# Shaping a minibinder against a Bacillus IDEAL domain-containing protein

A phenylalanine lies at the heart of this site on the target, an IDEAL domain-containing protein from Bacillus. Hydrophobic and charged neighbours surround it, facing a 79-residue minibinder.

Target: MKKGKSYTELMKSAARKRLEVQESRNFYVDMILDEIIFNSKAKKLNKEIDVALDNRDLKTFYKLSNEYKQLMKHA

Starting binder: MSEEFEFSEDLEELLAELLSEYFEQDPGEDSVRTIVFKVLSEAGFDPETIWEISEAVFEAGAEDPEDILEVILDFLESQ

This is the structural model for those sequences.
């Protein structure tokens, strides 16, 4: 029989590696999702702000500028 | 040397750095007007001041970071 580590030792090591990989993946996925959501919100606000500037819509510009400031504060 | 104007030199450097950073990104993604808004918002200007500076930049026809910076600084010195 080809000799290696015990089956129990191999299974414990494999289980530990799987847990570590899963935790890293969950953190990475959460980070990516948060970034995508933030960028989507910022991109939408920037487009609306650009339209307000084109239309010389001061009231809308003030509203959107304050929303942008709040979004950046929580980044 | 007088240190009383160190604030405006720090602000100039901050604005120049932010303008350079946004223009080095994909310049086709954001308009000049959007870049100016982002730079001034990140620098802490209030919306009324951002509006006035944005108009000054547009009327000057400034489209590169150095011309835009000059317009911003001229506006701030006139206040």
């Amino acid at each position: 029989m080809k000799k290696g580590k015990s089956y129990t030792e191999l299974m414990k090591s494999a289980a530990r590696k799987r847990l570590e990989v899963q935790e890293s993946r969950n953190f990475y996925v959460d980070m990516i999702l948060d970034e995508i959501i933030f960028n989507s919100k910022a991109k939408k606000l920037n487009k609306e702000i650009d339209v307000a500037l084109d239309n010389r819509d001061l009231k809308t510009f003030y509203k959107l500028s304050n929303e942008y400031k709040q979004l950046m504060k929580h980044a | 040397m007088s240190e009383e104007f160190e604030f405006s030199e720090d602000l100039e450097e901050l604005l120049a750095e932010l303008l350079s950073e946004y223009f080095e990104q994909d310049p086709g993604e954001d308009s000049v007007r959007t870049i100016v808004f982002k730079v001034l918002s990140e620098a802490g200007f209030d919306p009324e001041t951002i509006w006035e500076i944005s108009e000054a930049v547009f009327e000057a026809g400034a489209e590169d970071p150095e011309d835009i910076l000059e317009v911003i600084l001229d506006f701030l010195e006139s206040q």

Every structure and binding outcome here is computed, and nothing has been measured. Each variant changes the current lead, the best binder so far.

## Variant 1

Q: Binder Arg33 touches target Leu53 and pairs with target Asp54, while binder Phe37 rests against target Ile49, Phe61, Ser65 and Tyr68. Does R33Q/F37Y make the binder less sticky?

A: Yes, it is predicted to be less sticky. No reliable bound arrangement emerges, and either change could be responsible.

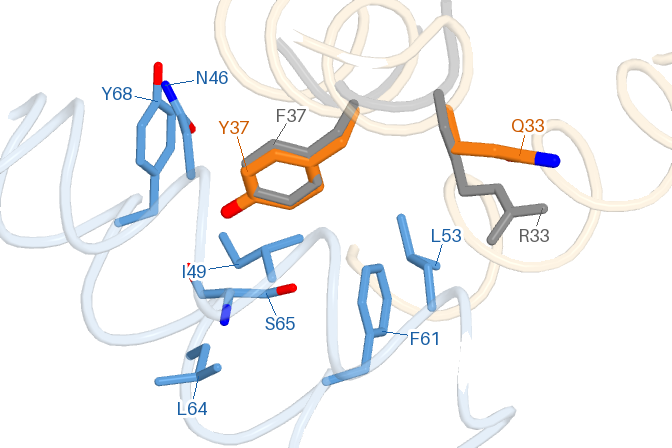
R33Q/F37Y near target Leu53, Phe61 and Tyr68, with old side chains gray, new ones orange and target residues blue. The close-ups each come from a single predicted structure, whose polar contacts are dashed; the text follows the consensus of the predictions, so the two can differ.

## Variant 2

Q: In the binder's second helix, Ser41 joins Phe37 against target Tyr68. Does F37V/S41V help or harm?

A: It harms predicted binding, leaving the binder's placement uncertain. Valine may be too short to replace the ring, and it suits helices poorly.

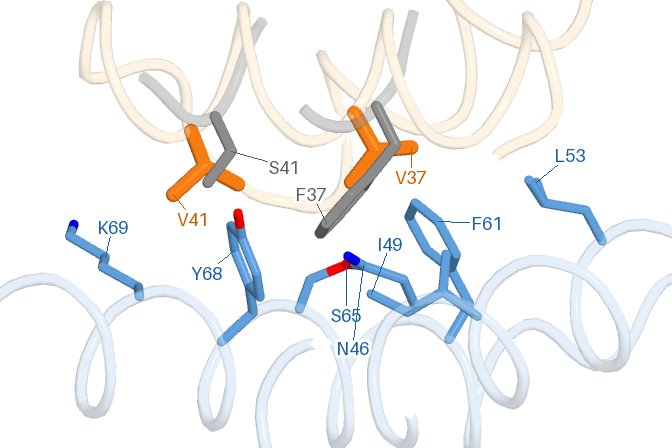
F37V/S41V near target Ile49, Phe61 and Tyr68.

## Variant 3

Q: Would R33V alone, replacing the arginine beside target Leu53 and Asp54, hurt binding?

A: Yes, it is predicted to hurt. The complex cannot be modelled reliably, but length or positive charge may matter here.

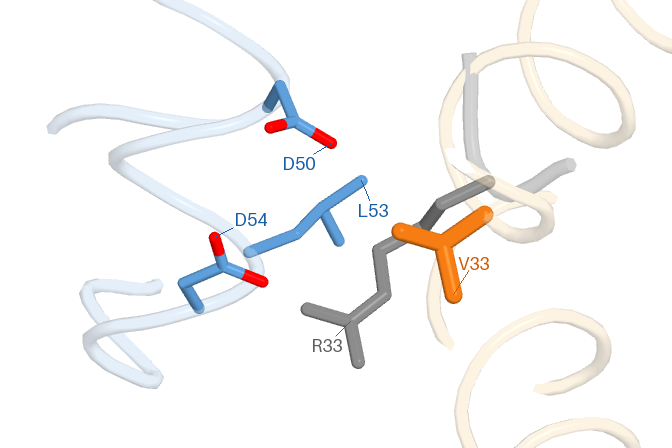
R33V near target Asp50, Leu53 and Asp54.

## Variant 4

Q: Binder Phe37 covers the hydrophobic patch, and its loop residue Phe45 grazes target Lys69. Would you keep or drop F37R/F45L?

A: Either way; predicted binding hardly shifts, so the lead stays. Arg37 touches target Ile49, Leu53 and Phe61, hydrogen-bonds to Asn46 and pairs with Asp50. Leu45 makes no lasting contact, and binder Arg33 loses its salt bridge. Gains may offset losses.

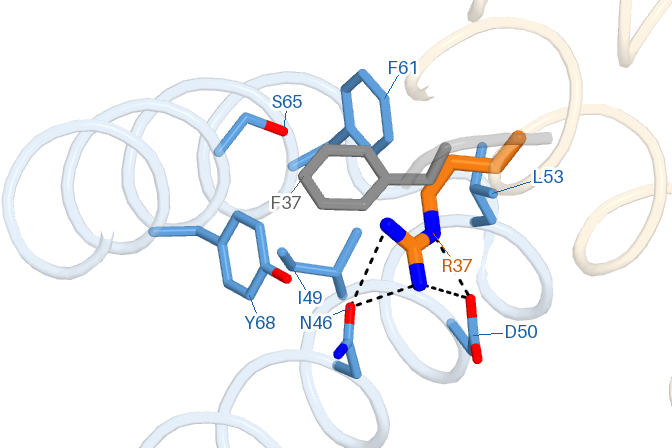
F37R near target Asn46, Asp50 and Phe61.

## Variant 5

Q: Binder loop residue Glu29 brushes target Lys43. How does E29D bind compared with the current lead?

A: It is predicted to bind about equally and is not adopted. The shorter Asp29 makes no stable contact, but there is apparently little to lose.

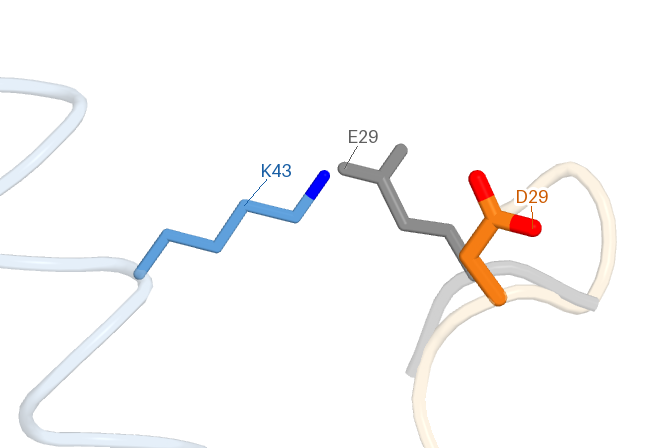
E29D near target Lys43.

## Variant 6

Q: R33F/F37Y replaces the binder's partner for target Asp54 and its ring against target Phe61. How does binding shift, if at all?

A: Downward, in the prediction, with no trustworthy docking. The lost charge, the added hydroxyl or both may be responsible.

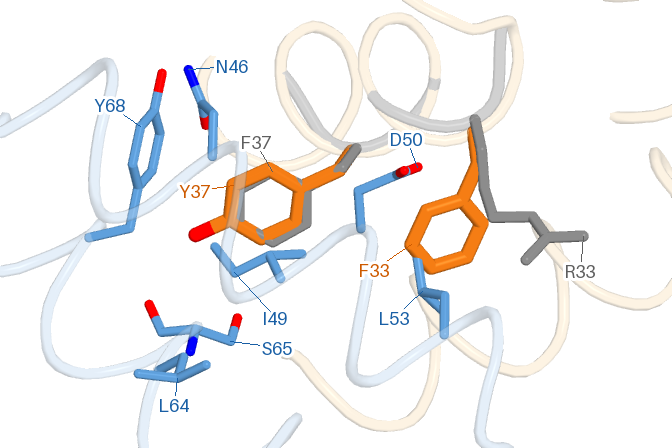
R33F/F37Y overlaid on the earlier pose, near target Ile49, Leu53 and Tyr68.

## Variant 7

Q: Ser54, in the binder's third helix, skims target Leu53. Does S54D make the binder less sticky?

A: No, it is predicted to be far stickier and becomes the current lead. Binder Asp54 sits against target Leu53 and forms a salt bridge with Arg56. That pairing probably drives the gain, even though binder Arg33 now lies near the same positive charge.

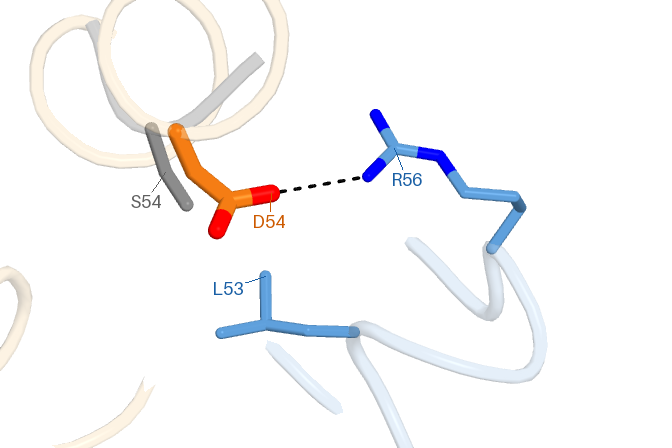
S54D near target Leu53 and Arg56.

## Variant 8

Q: Binder Glu29 now pairs with target Lys43, and binder Asp54 with target Arg56. Does E29M/D54V help or harm?

A: It harms predicted binding greatly, and no dependable complex emerges. Neutral side chains cannot form either salt bridge, a likely cause.

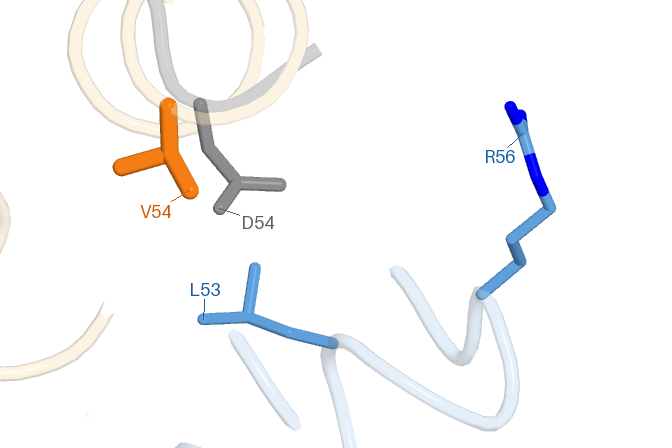
D54V near target Leu53 and Arg56.

## Variant 9

Q: Binder Ser41 touches target Tyr68, while third-helix Trp51 lies against target Leu53, Arg56, Asp57, Leu58 and Phe61. Would you keep or drop S41T/W51F?

A: Keep it; predicted binding improves, making this the current lead. Thr41 also reaches target Lys69. Phe51 retains tryptophan's partners and adds a backbone hydrogen bond to target Arg56. The smaller ring may fit better, though either change could contribute.

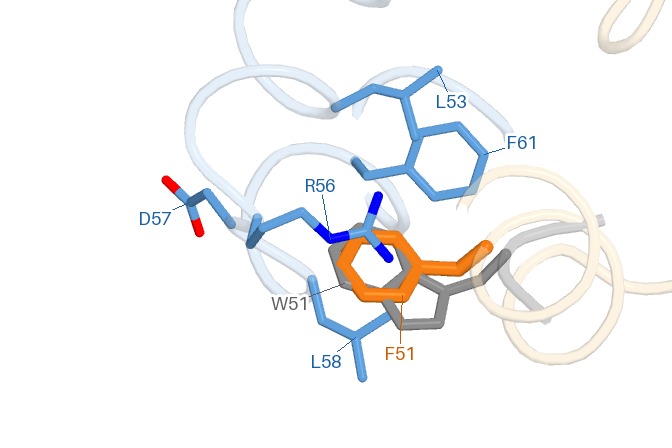
W51F near target Arg56, Leu58 and Phe61.

## Variant 10

Q: Binder loop residue Ser31 hydrogen-bonds to target Asp50, and second-helix Lys38 grazes target Asn46 and Tyr68. How does S31V/K38D compare with the current lead?

A: It is predicted to bind far more weakly. Asp38 hydrogen-bonds to target Tyr68, but Val31 loses contact, and binder Glu29 and Thr34 lose their bonds. Loosening this polar network probably outweighs the gains.

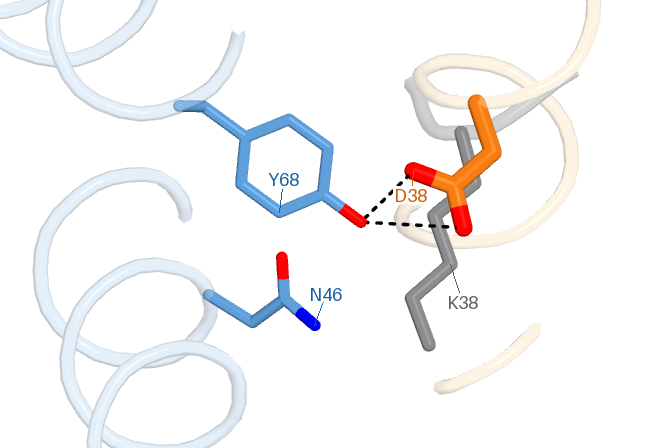
K38D near target Asn46 and Tyr68.

## Variant 11

Q: Binder Glu29 pairs with target Lys43, and binder Phe51 nestles by the target's Arg56 loop. How does binding shift, if at all, with E29A/F51Y?

A: Predicted binding shifts downward. Tyr51 adds a hydrogen bond to target Arg56's backbone but leaves Asp57, while Ala29 forfeits the salt bridge. Either loss might explain it.

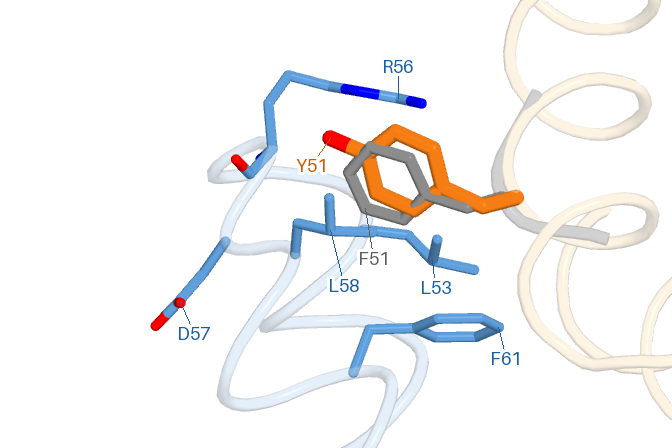
F51Y near target Arg56, Asp57 and Phe61.

## Variant 12

Q: Binder Lys38 brushes target Asn46 and Tyr68, and third-helix Pro47 meets target Phe61, Tyr62 and Ser65. Is K38L/P47K less sticky?

A: Yes, it is predicted to be far less sticky, with no credible placement. A long, charged lysine may fit proline's spot poorly, though its effect is not isolated.

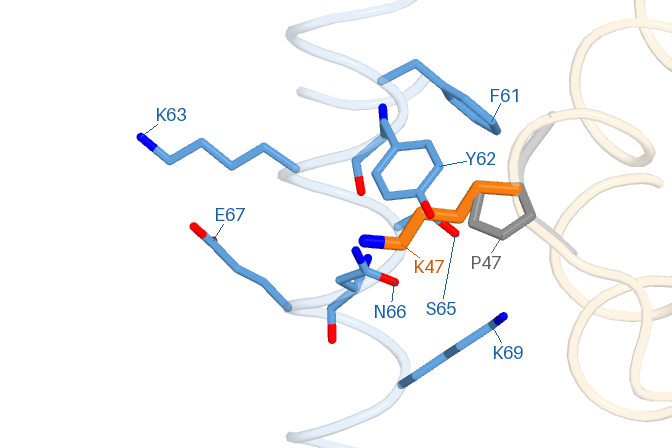
P47K overlaid on the earlier pose, near target Phe61, Tyr62 and Ser65.

## Variant 13

Q: Glu48, in the binder's third helix, leans on target Tyr62. Does E48S help or harm?

A: Neither, really, in the prediction, so the lead stands. Ser48 only skims target Leu58 and Tyr62, suggesting the glutamate's contact adds little.

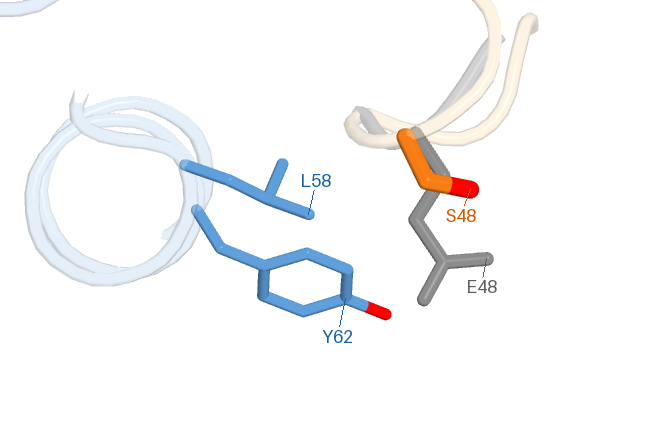
E48S near target Leu58 and Tyr62.

## Variant 14

Q: Binder Phe37 still meets target Ile49, Phe61, Ser65 and Tyr68. Would F37M hurt?

A: Yes, it is expected to hurt. Met37 keeps all those partners except Ser65. A flexible chain probably fills the patch less well than a ring.

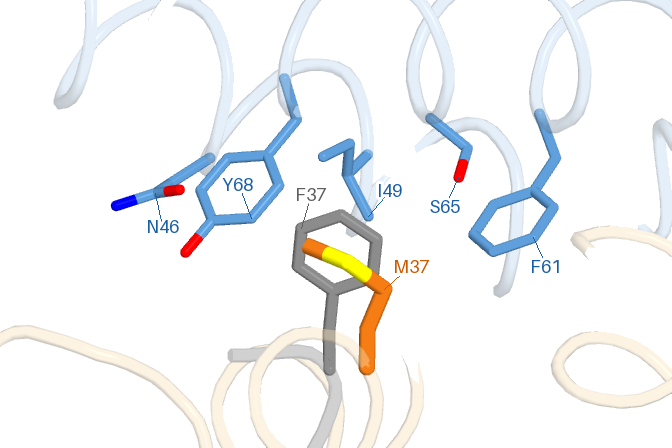
F37M near target Ile49, Phe61, Ser65 and Tyr68.

## Variant 15

Q: Binder loop residue Asp30 grazes target Asn46, and binder Pro47 touches target Phe61, Tyr62 and Ser65. Would you keep or drop D30E/P47L?

A: Either way; computed binding is about level, and the lead stays. Both replacements retain those contacts, though binder Thr41 and Glu48 slip off target Tyr68 and Tyr62, respectively. Nonpolar leucine seems an adequate substitute for proline.

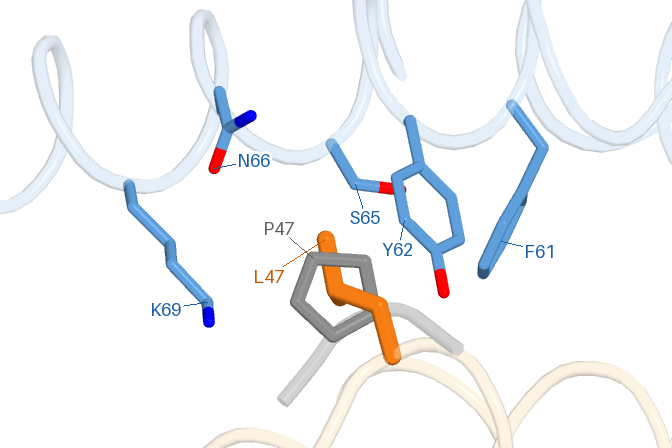
P47L near target Phe61, Tyr62 and Ser65.

## Variant 16

Q: Binder Arg33 pairs with target Asp54 near Arg56, while binder Thr34 touches target Asn46 and hydrogen-bonds to Asp50. How does R33K/T34V compare with the current lead?

A: It is predicted to bind more tightly and takes the lead. Lys33 touches target Leu53 and Asp54 without a salt bridge, Val34 rests against target Asn46 and Asp50, and binder Asp30 hydrogen-bonds to Asn46. With polar bonds also lost, the contacts do not clearly explain the gain.

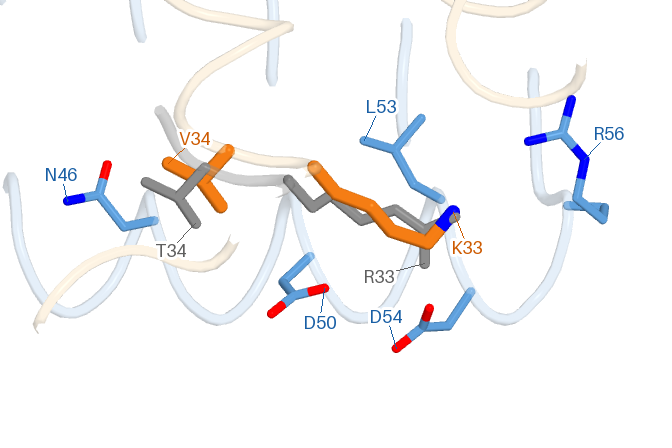
R33K/T34V near target Asn46, Asp50, Leu53 and Asp54.

## Variant 17

Q: E29D/F51I alters the binder's partner for target Lys43 and its ring beside target Arg56. How does binding shift, if at all?

A: It is predicted to fall sharply. Asp29 loses the salt bridge, and Ile51 loses target Asp57 and the backbone bond to Arg56. Reach and ring shape may both matter.

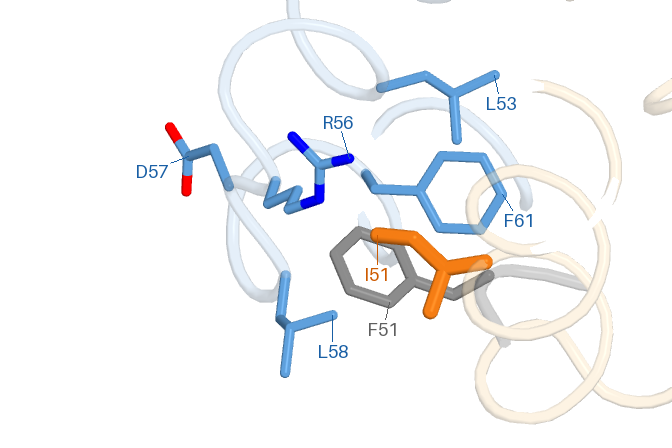
F51I near target Arg56, Asp57 and Phe61.

## Variant 18

Q: Asp67 and Leu69, in the binder's fourth helix, make no lasting target contact. Is D67A/L69H less sticky?

A: No, it is predicted to be about equally sticky, probably because the replacements also stay off the interface. The lead is unchanged.

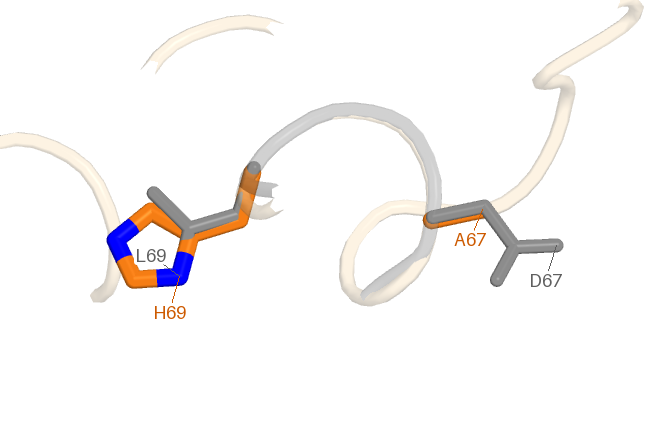
D67A/L69H, with no target residue close enough to draw.

## What this target wants

The best design is variant 16, carrying R33K/T34V/S41T/W51F/S54D. It is predicted to bind far better than the start, with a confidently modelled interface.

Final binder: MSEEFEFSEDLEELLAELLSEYFEQDPGEDSVKVIVFKVLTEAGFDPETIFEIDEAVFEAGAEDPEDILEVILDFLESQ

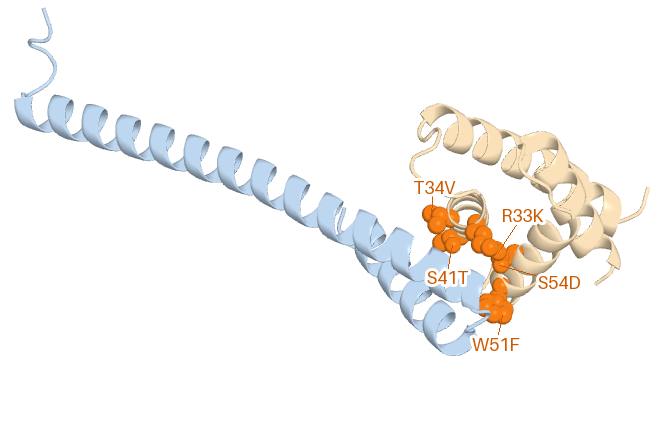
The final complex, with the target pale blue, the binder pale orange and changed side chains as orange spheres.

The predictions favor a hydrophobic core of binder Phe37, Pro47, Ile50 and Phe51 around target Phe61. In paired changes, arginine is tolerated at 37 and leucine at 47. The clearest single gain comes from aspartate at binder position 54, facing target Arg56.

Around that core, they favor binder Glu29, Asp30 and Ser31 as polar partners for target Lys43, Asn46 and Asp50, respectively. On the binder's second helix, they favor a long positive side chain at 33, with Val34 and Thr41, although neither of those is tested alone.

They disfavor valine at binder position 33 and methionine at 37. Paired changes also argue against tyrosine or valine at 37, lysine at 47, tyrosine or isoleucine at 51, and stripping the polar groups from 29, 31 or 54.